Designing a minibinder against a bacterial thioesterase domain-containing protein

Here is our target, a bacterial thioesterase domain-containing protein: MNLIESLNIEYVHIHEHKLEAKMTLTQFHDQTFGYLHGGATIAFGETIAGYASNQKINKDEMAVGQNITANHMKPKKIEGYIIAKGKLMHKGKTSHVWSIEMLDENKVLISYLTVTNAIIKNKHFSEER

And here is our starting design, a helical minibinder of 79 residues: GKLNADKKSDVIQEVRQKLMALGQKKAANRLNPRLYATRLDTDEEMLKYMYRSLKRMGVSESDIQKVLDVARKMMKKLD

The predicted pose of the binder on its target:
Amino acid sequence: MNLIESLNIEYVHIHEHKLEAKMTLTQFHDQTFGYLHGGATIAFGETIAGYASNQKINKDEMAVGQNITANHMKPKKIEGYIIAKGKLMHKGKTSHVWSIEMLDENKVLISYLTVTNAIIKNKHFSEER
Amino acid sequence: GKLNADKKSDVIQEVRQKLMALGQKKAANRLNPRLYATRLDTDEEMLKYMYRSLKRMGVSESDIQKVLDVARKMMKKLD
Repeated sequence: MNLIESLNIEYVHIHEHKLEAKMTLTQFHDQTFGYLHGGATIAFGETIAGYASNQKINKDEMAVGQNITANHMKPKKIEGYIIAKGKLMHKGKTSHVWSIEMLDENKVLISYLTVTNAIIKNKHFSEER
Repeated sequence: GKLNADKKSDVIQEVRQKLMALGQKKAANRLNPRLYATRLDTDEEMLKYMYRSLKRMGVSESDIQKVLDVARKMMKKLD
């Protein structure tokens, strides 16, 4: 089981300039004392921004994470879920920039991320691995 | 038919639910990230990709066809 499979992402809804995603929390997300690991939240954000960018580029390209900035404002217990709401702030030929709000069950902001994806050519990429 | 991102997301969610109901939890968790990461522009491309992926994961032909049937029904509903 790889990292993305372990995140337990329930859905990712991708729109033209927005995304919404849900990650159900399990013991995998624990930072030892029953609280959501900030790094798990970051991995969630990078994964869903990557999915969203990859739906918006050419088949001979791939979007790869280039930069992530994160602010964690509120602790979250490893119960229930978090909702990501992302906005596509910039869609360029060589980069996409997403802003992502991470919300708890009560719609309270627990983290804020900015994800920059680099858009590169993948001439040697095989879809059949 | 044409597969936009909203339609694709709804189909993926339905496929995940069916795989879980069939007891194929490992396949569900492996397939979902691949479906989101792979650019698929048509229903036929998505169905072909799912078939090949599930077969390589060792899912039985019978279970694969049940999953594809659910996907086709959802695709038709969303058209």

The site has two parts: a strand and its flanking loops, from target I9 to E16, and a helix and the following loop, from target Y51 to K59. The binder approaches with its first two helices, and its Y36 reaches both parts. All the structures and binding effects I describe are computed, and none is measured. Each round mutates the binder, starting from the best design so far, the current lead.

Round 1. We begin with M20K+P33L. M20 has no stable contact with the target, and P33, in helix 2, rests on target I4. If these mutations are made, binding is likely to be better, and this becomes the current lead. The binder shifts: L33 lies against target I9 and Y51, while Q13, R16 and N29 reach the target strand, at the cost of some earlier contacts. K20 has no lasting partner, so the leucine, a good match for that hydrophobic patch, is the likelier cause, though this round cannot separate them.

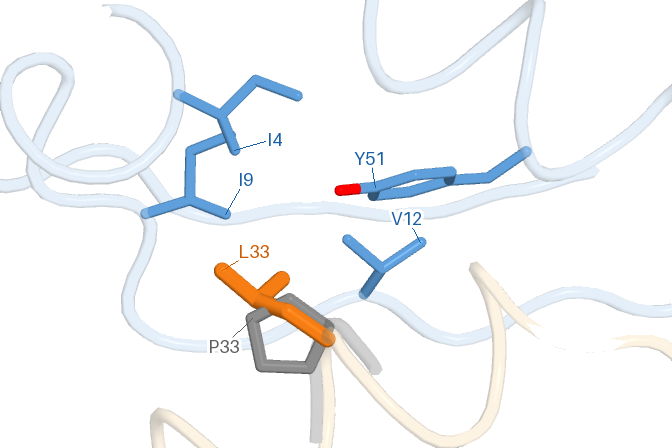
P33L near target I4, I9 and Y51, with the old binder laid onto the new pose, the old side chain gray, the new one orange and target residues blue. These views use one predicted model apiece and draw its polar contacts as dashes; the text counts only contacts that most of the models share.

Round 2. Next is D6L+S9T, in helix 1, where D6 grazes target H15 and E16, and S9 grazes target I14 and H15. Incorporating the pair is predicted to reduce affinity, so the current lead stays. The binder can no longer be placed reliably, which leaves us no new contacts to interpret.

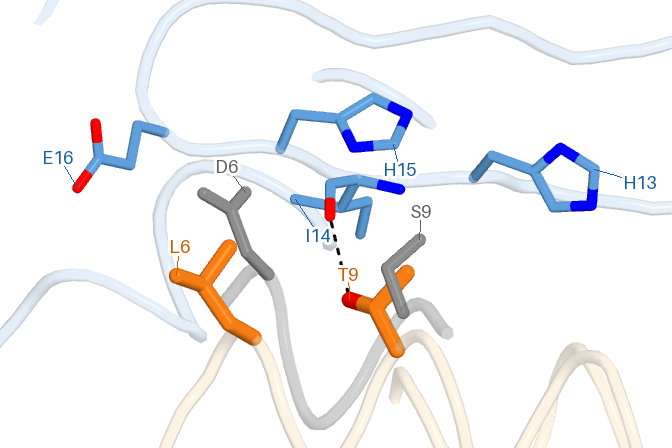
D6L+S9T beside target H13, I14, H15 and E16.

Round 3. Now take Y36N+E45K. Y36 sits against target V12, I14, Y51 and Q55, and E45 forms a salt bridge with target K59. Modeling suggests that the binder loses affinity, and we keep neither mutation. N36 hydrogen-bonds to the backbone of target V12 but gives up the packing against Y51 and Q55, while K45 puts a positive charge beside target K59. Either the missing ring or the repulsion could be responsible.

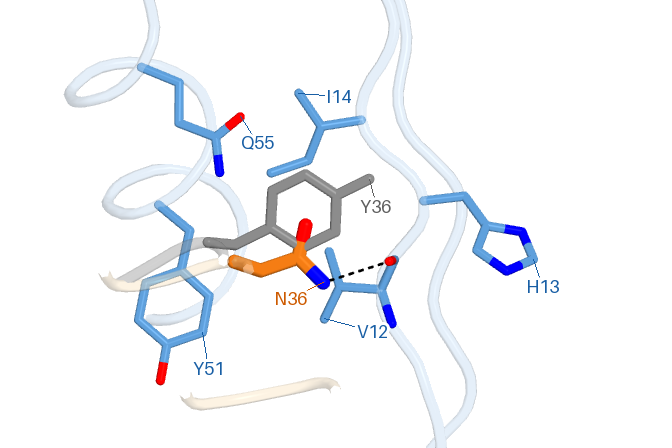
Y36N among target V12, I14, Y51 and Q55.

Round 4. N32L changes an asparagine that leans on target Y11 and hydrogen-bonds to the backbone of target V12. Its predicted consequence is that binding worsens, so N32 stays. The variant has no dependable pose. Leucine is close to asparagine in size, but its side chain cannot form hydrogen bonds, so I infer that the link to the strand's backbone matters.

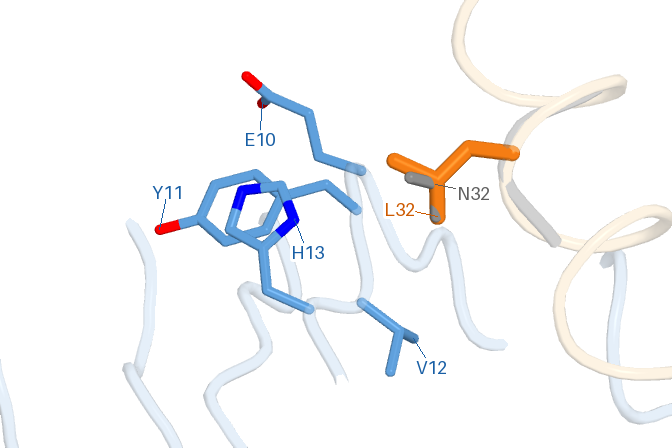
N32L, laid onto the earlier design's pose, near target Y11 and V12.

Round 5. Consider Q13F. The glutamine both touches and hydrogen-bonds to target H13. If this mutation is made, binding is likely to be better, and we carry it forward. F13 keeps the contact without the hydrogen bond, and S9 gains a bond to the backbone of target I14. A flat aromatic ring plausibly offers the histidine a better packing surface than a flexible amide does.

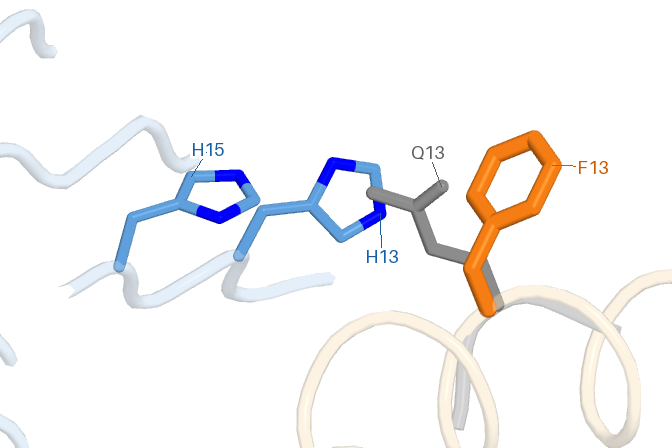
Q13F beside target H13 and H15.

Round 6. In S9N+R30Y, we replace that serine, bonded to target I14, and an arginine that just brushes target E5. Incorporating both is expected to reduce affinity sharply, and the current lead stands. N9 keeps the backbone bond and adds contacts with target H13, I14 and H15, while Y30 finds no steady partner. Notice, though, that F13 comes off target H13. The larger residue at position 9 may be crowding out a more useful contact.

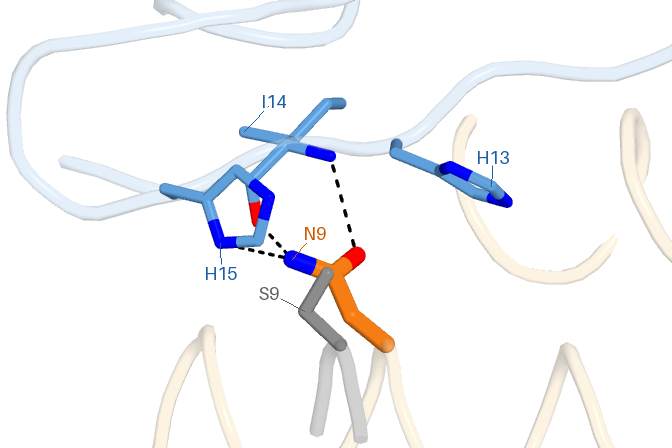
S9N beside target H13, I14 and H15.

Round 7. We turn to F13P+R16Y, where F13 lies on target H13 and R16 on target Y11. Modeling suggests a loss of affinity, so the pair is dropped. P13 still touches target H13, and Y16 hydrogen-bonds to target E10, but the binder moves and N32 loses its bond to the target backbone. Proline tends to distort a helix, which could explain the movement.

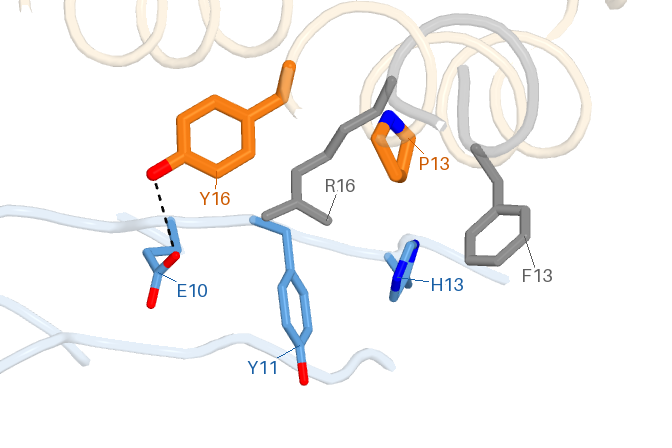
F13P+R16Y with target E10, Y11 and H13.

Round 8. Here we have S9G+R16Y+Q24L. S9 bonds to the backbone of target I14, R16 rests on target Y11, and Q24, in a loop, has no regular target contact. The computed consequence is that binding improves, and all three enter the current lead. Y16 spreads across target E10 and Y11. G9 only skims the strand, but A5 now reaches target Q55, and D6 engages target H15 and the backbone of E16. Removing the serine side chain may let this end of helix 1 settle closer, although the three effects are mixed here.

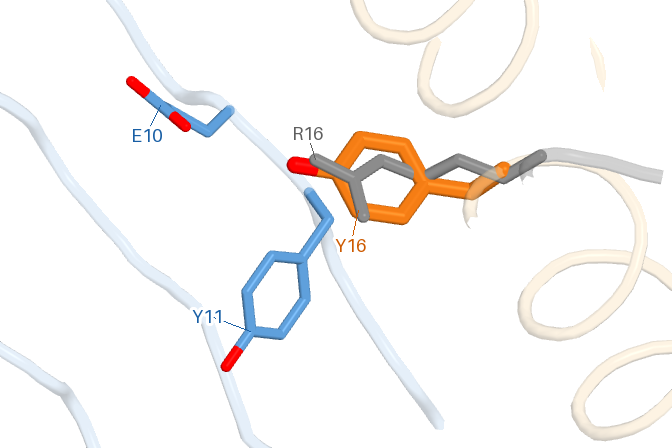
R16Y beside target E10 and Y11.

Round 9. What about D10K+K26R? D10 hydrogen-bonds to target H13 and H15, whereas K26, in helix 2, has no stable target partner. If we make these mutations, binding is likely to be much poorer, so we leave them behind. Neither new side chain holds on to the target, and D6 and F13 lose contacts too. The probable cause is exchanging a short hydrogen-bond acceptor, well suited to two histidines, for a long, positive lysine.

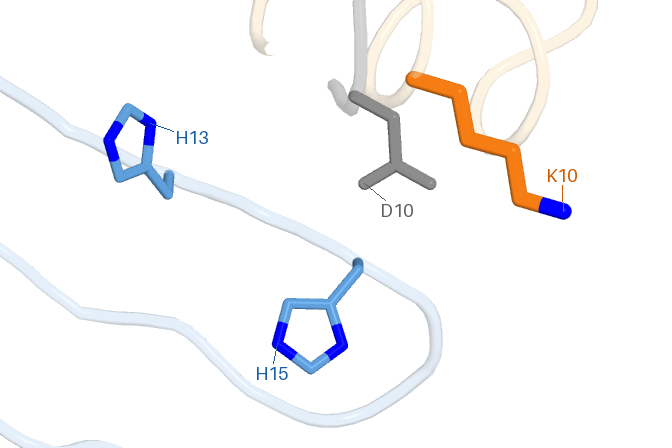
D10K near target H13 and H15.

Round 10. Y16F+Y36W exchanges two aromatics. Y16 covers target E10 and Y11, and Y36, between strand and helix, now also hydrogen-bonds to the backbone of target I14. Incorporating them is predicted to cut affinity substantially, so both tyrosines stay. F16 keeps only target Y11. W36 packs broadly but bonds to the backbone of target V12 instead, and A5 and D6 lose contacts. The tyrosine hydroxyls may matter, or the bulkier tryptophan may disturb the seating of helix 1.

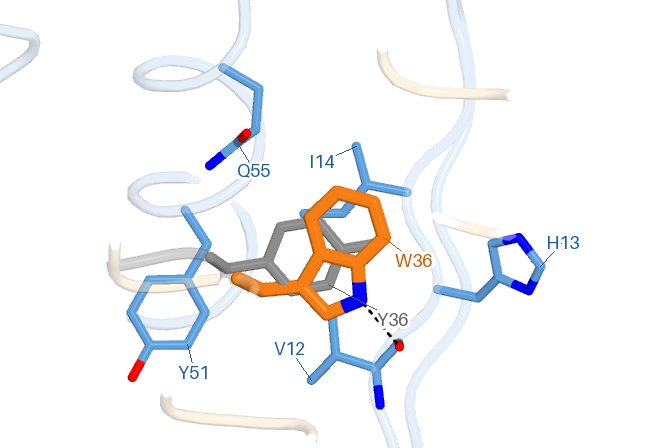
Y36W among target V12, H13, I14, Y51 and Q55.

Round 11. Now A5L+D10Y+N29K. A5 touches target Q55, D10 bonds to the two target histidines, and N29 lies against target E10. In the model the binder loses affinity, and the current lead is unchanged. L5 reaches across target I14, H15, E16, Q55 and K56, and K29 adds a hydrogen bond to target N8. Y10, however, merely rests on target H15. Losing the aspartate's hydrogen bonds may outweigh all that added contact.

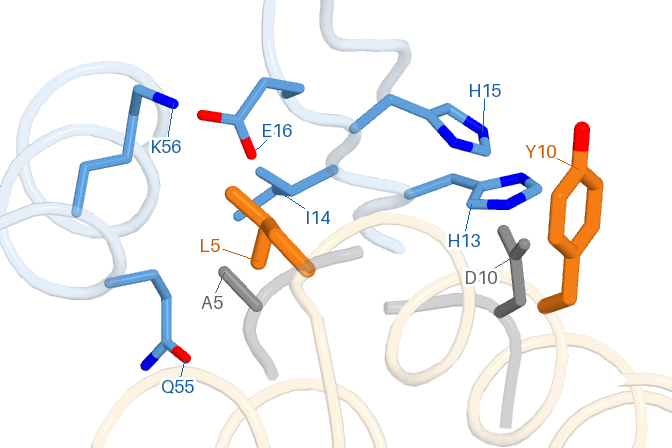
A5L+D10Y with target H13, H15, E16, Q55 and K56.

Round 12. V70A+R72K takes us to helix 4, where neither residue has a steady contact with the target. The predicted consequence is that binding improves greatly, and this is our new current lead. The new side chains also stay off the target. A5 moves from target Q55 to E16, and D6 and D10 lose some packing, but these small changes do not explain the gain.

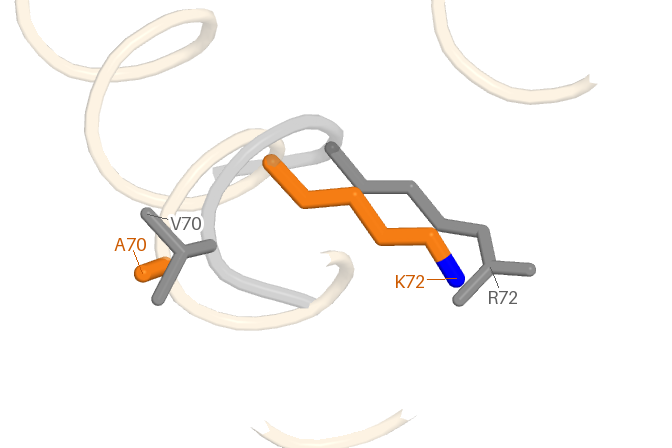
V70A+R72K, with no target residue close enough to draw.

Round 13. F13Q restores the starting glutamine in place of a ring that now lies on both target Y11 and H13. If this is done, binding is likely to be far poorer, so F13 remains. Q13 touches only target H13. Together with round 5, this single mutation suggests that the position benefits from a broad aromatic face against the target's rings.

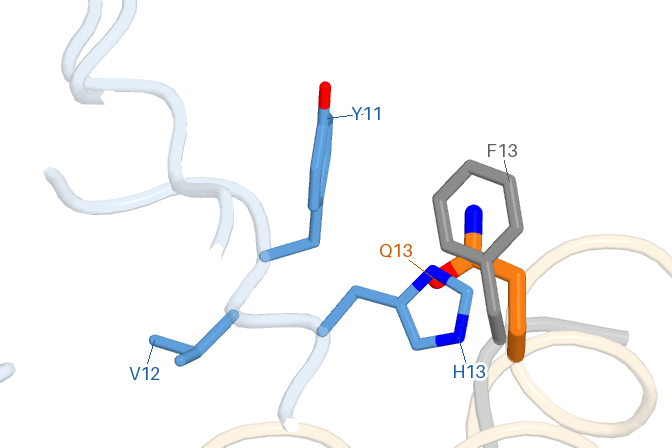
F13Q beside target Y11, V12 and H13.

Round 14. Next comes N32G+D41P. N32 holds target Y11 and the backbone of V12, and D41, in a loop, forms a salt bridge with target K59. Incorporating these is expected to lower affinity, and we pass them over. Neither replacement keeps a target contact, and R39 loses its bond to the backbone of target I57, though L33 picks up target Y51. Removing two polar anchors probably accounts for the decline, in proportions we cannot tell.

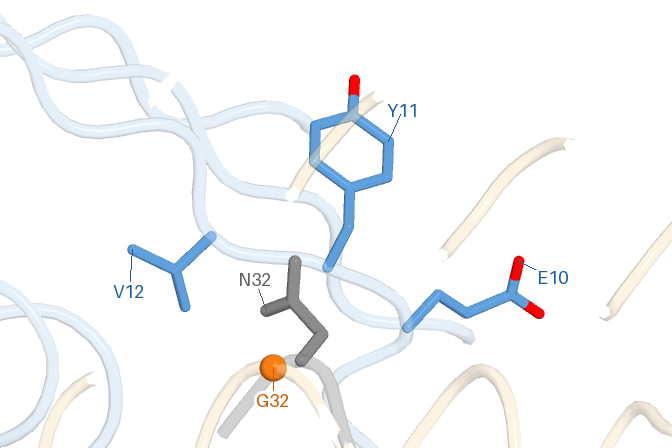
N32G near target E10, Y11 and V12.

Round 15. L33P returns the original proline where leucine now touches target I9. Modeling suggests that the binder loses affinity, so we keep L33. P33 contacts target Y51 and leaves I9. This isolates one of the mutations from round 1, and suggests that leucine helps by reaching target I9, by suiting the helix better, or both.

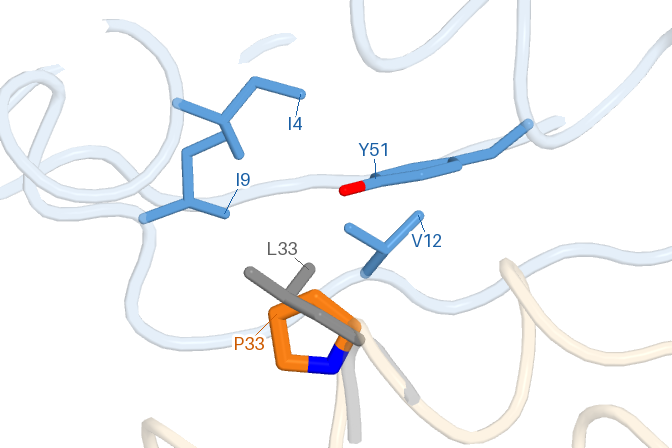
L33P among target I4, I9, V12 and Y51.

Round 16. G9S puts serine back where the glycine's backbone hydrogen-bonds to target H13. Its computed consequence is that binding worsens markedly, and G9 stays. S9 bonds to the backbone of target I14, but A5, D6 and D10 each lose a contact, and D6 ends up near the like charge of target E16. Apparently even a small side chain here keeps its neighbors from seating, which fits the earlier results with threonine and asparagine.

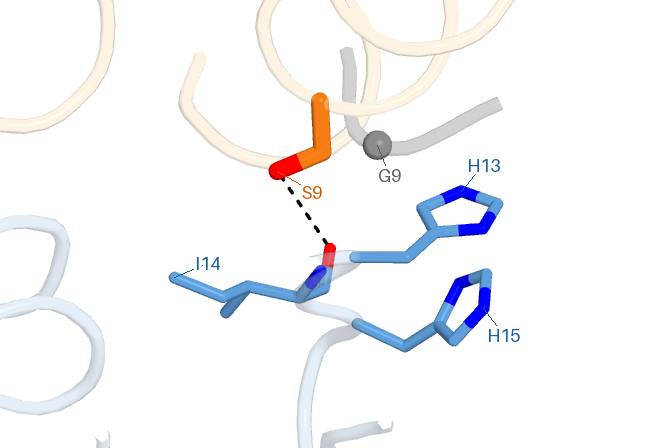
G9S beside target H13, I14 and H15.

Round 17. Take D6Y+N32Y. D6 engages target H15 and the backbone of E16, while N32 engages target Y11 and the backbone of V12. If both become tyrosine, binding is likely to be much poorer, and the current lead stands. No trustworthy arrangement of the complex emerges. My inference is that large rings fit badly where short polar side chains reach the target backbone.

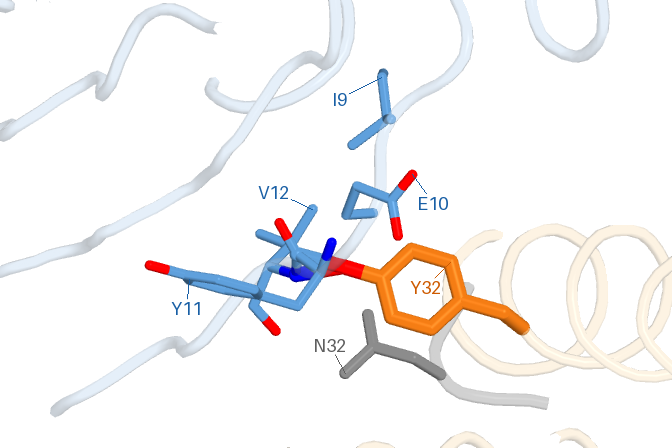
N32Y near target I9, E10, Y11 and V12.

Round 18. In Y36F+R39P, we change the tyrosine bonded to the backbone of target I14, and a loop arginine that bonds to the backbone of target I57 and lies along K59. Incorporating the pair is predicted to reduce affinity greatly, so neither is kept. F36 preserves the ring's packing but lacks the hydroxyl for that bond. P39 loses both arginine contacts and touches target F125 instead. Either lost hydrogen bond could contribute, as could a stiffer loop.

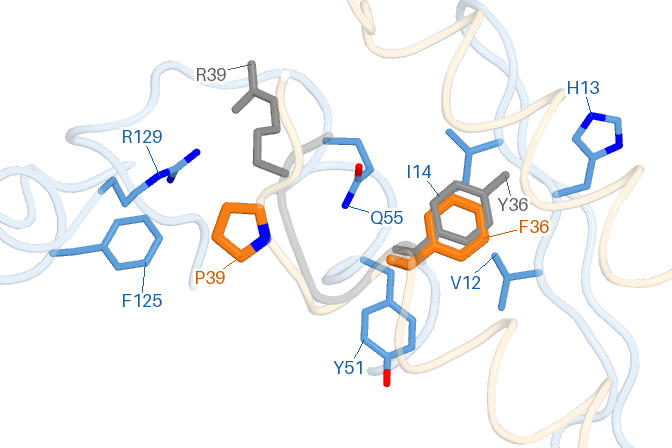
Y36F+R39P with target V12, I14, Y51, Q55 and F125.

Round 19. Now consider K25A+L33K+R39T. K25 forms a salt bridge with target E10, L33 touches target I9, and R39 holds target I57 and K59. Modeling suggests that affinity falls, and the current lead remains. A25 loses the bridge, though K20 takes it over. K33 bonds to the backbone of target I9 and leans on Y51, and T39 keeps only target K59. These substitutes seem not to repay the lost leucine packing and arginine hydrogen bond.

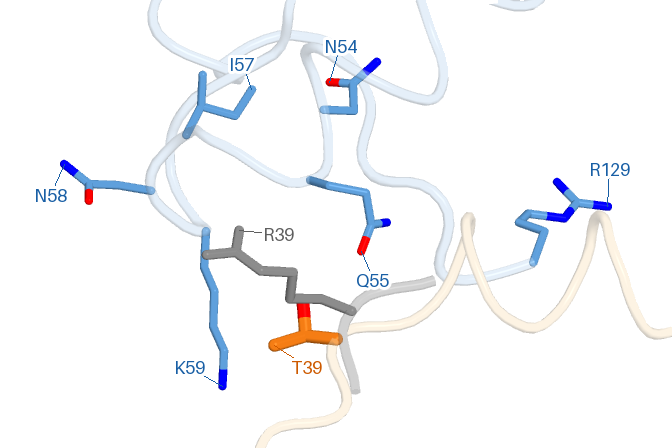
R39T near target Q55, I57, N58 and K59.

The best design overall is the one from round 12. It carries S9G+Q13F+R16Y+M20K+Q24L+P33L+V70A+R72K, has a confidently modeled interface, and is predicted to bind far better than the start.

Here is its sequence: GKLNADKKGDVIFEVYQKLKALGLKKAANRLNLRLYATRLDTDEEMLKYMYRSLKRMGVSESDIQKVLDAAKKMMKKLD

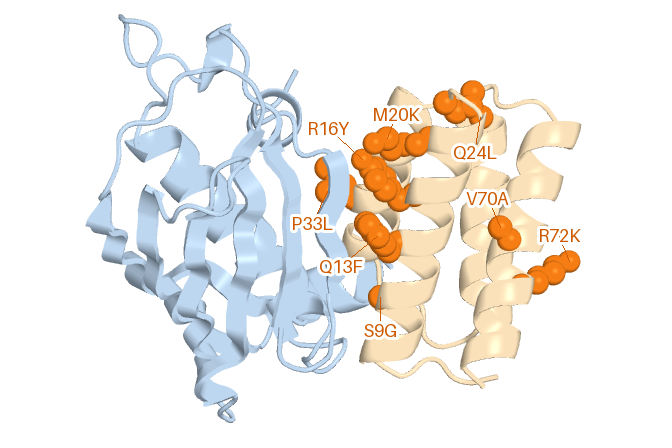
The whole final complex, with the target pale blue, the binder pale orange and the side chains that differ from the start as orange spheres.

So what does this target want? Along binder helix 1, the predictions favor glycine at position 9 and aromatic rings at 13 and 16, lying over target E10, Y11 and H13. They also favor aspartates at 6 and 10, which between them engage the target's H13, H15 and E16 backbone. In helix 2, they favor asparagine at 32 for the backbone of target V12, leucine at 33 for target I9, and tyrosine at 36, whose ring spans strand and helix while its hydroxyl bonds to target I14. In the following loop, R39 and D41 hold target I57 and K59.

The evidence is cleanest at binder positions 9, 13, 32 and 33, each tested alone; the rest comes from combined mutations. The predictions also favor A70 and K72 together, for reasons the contacts do not reveal. They argue against adding a side chain at 9, placing positive charge by the target's histidines or K59, putting proline at the interface, and trading away hydrogen bonds to the target backbone for extra bulk.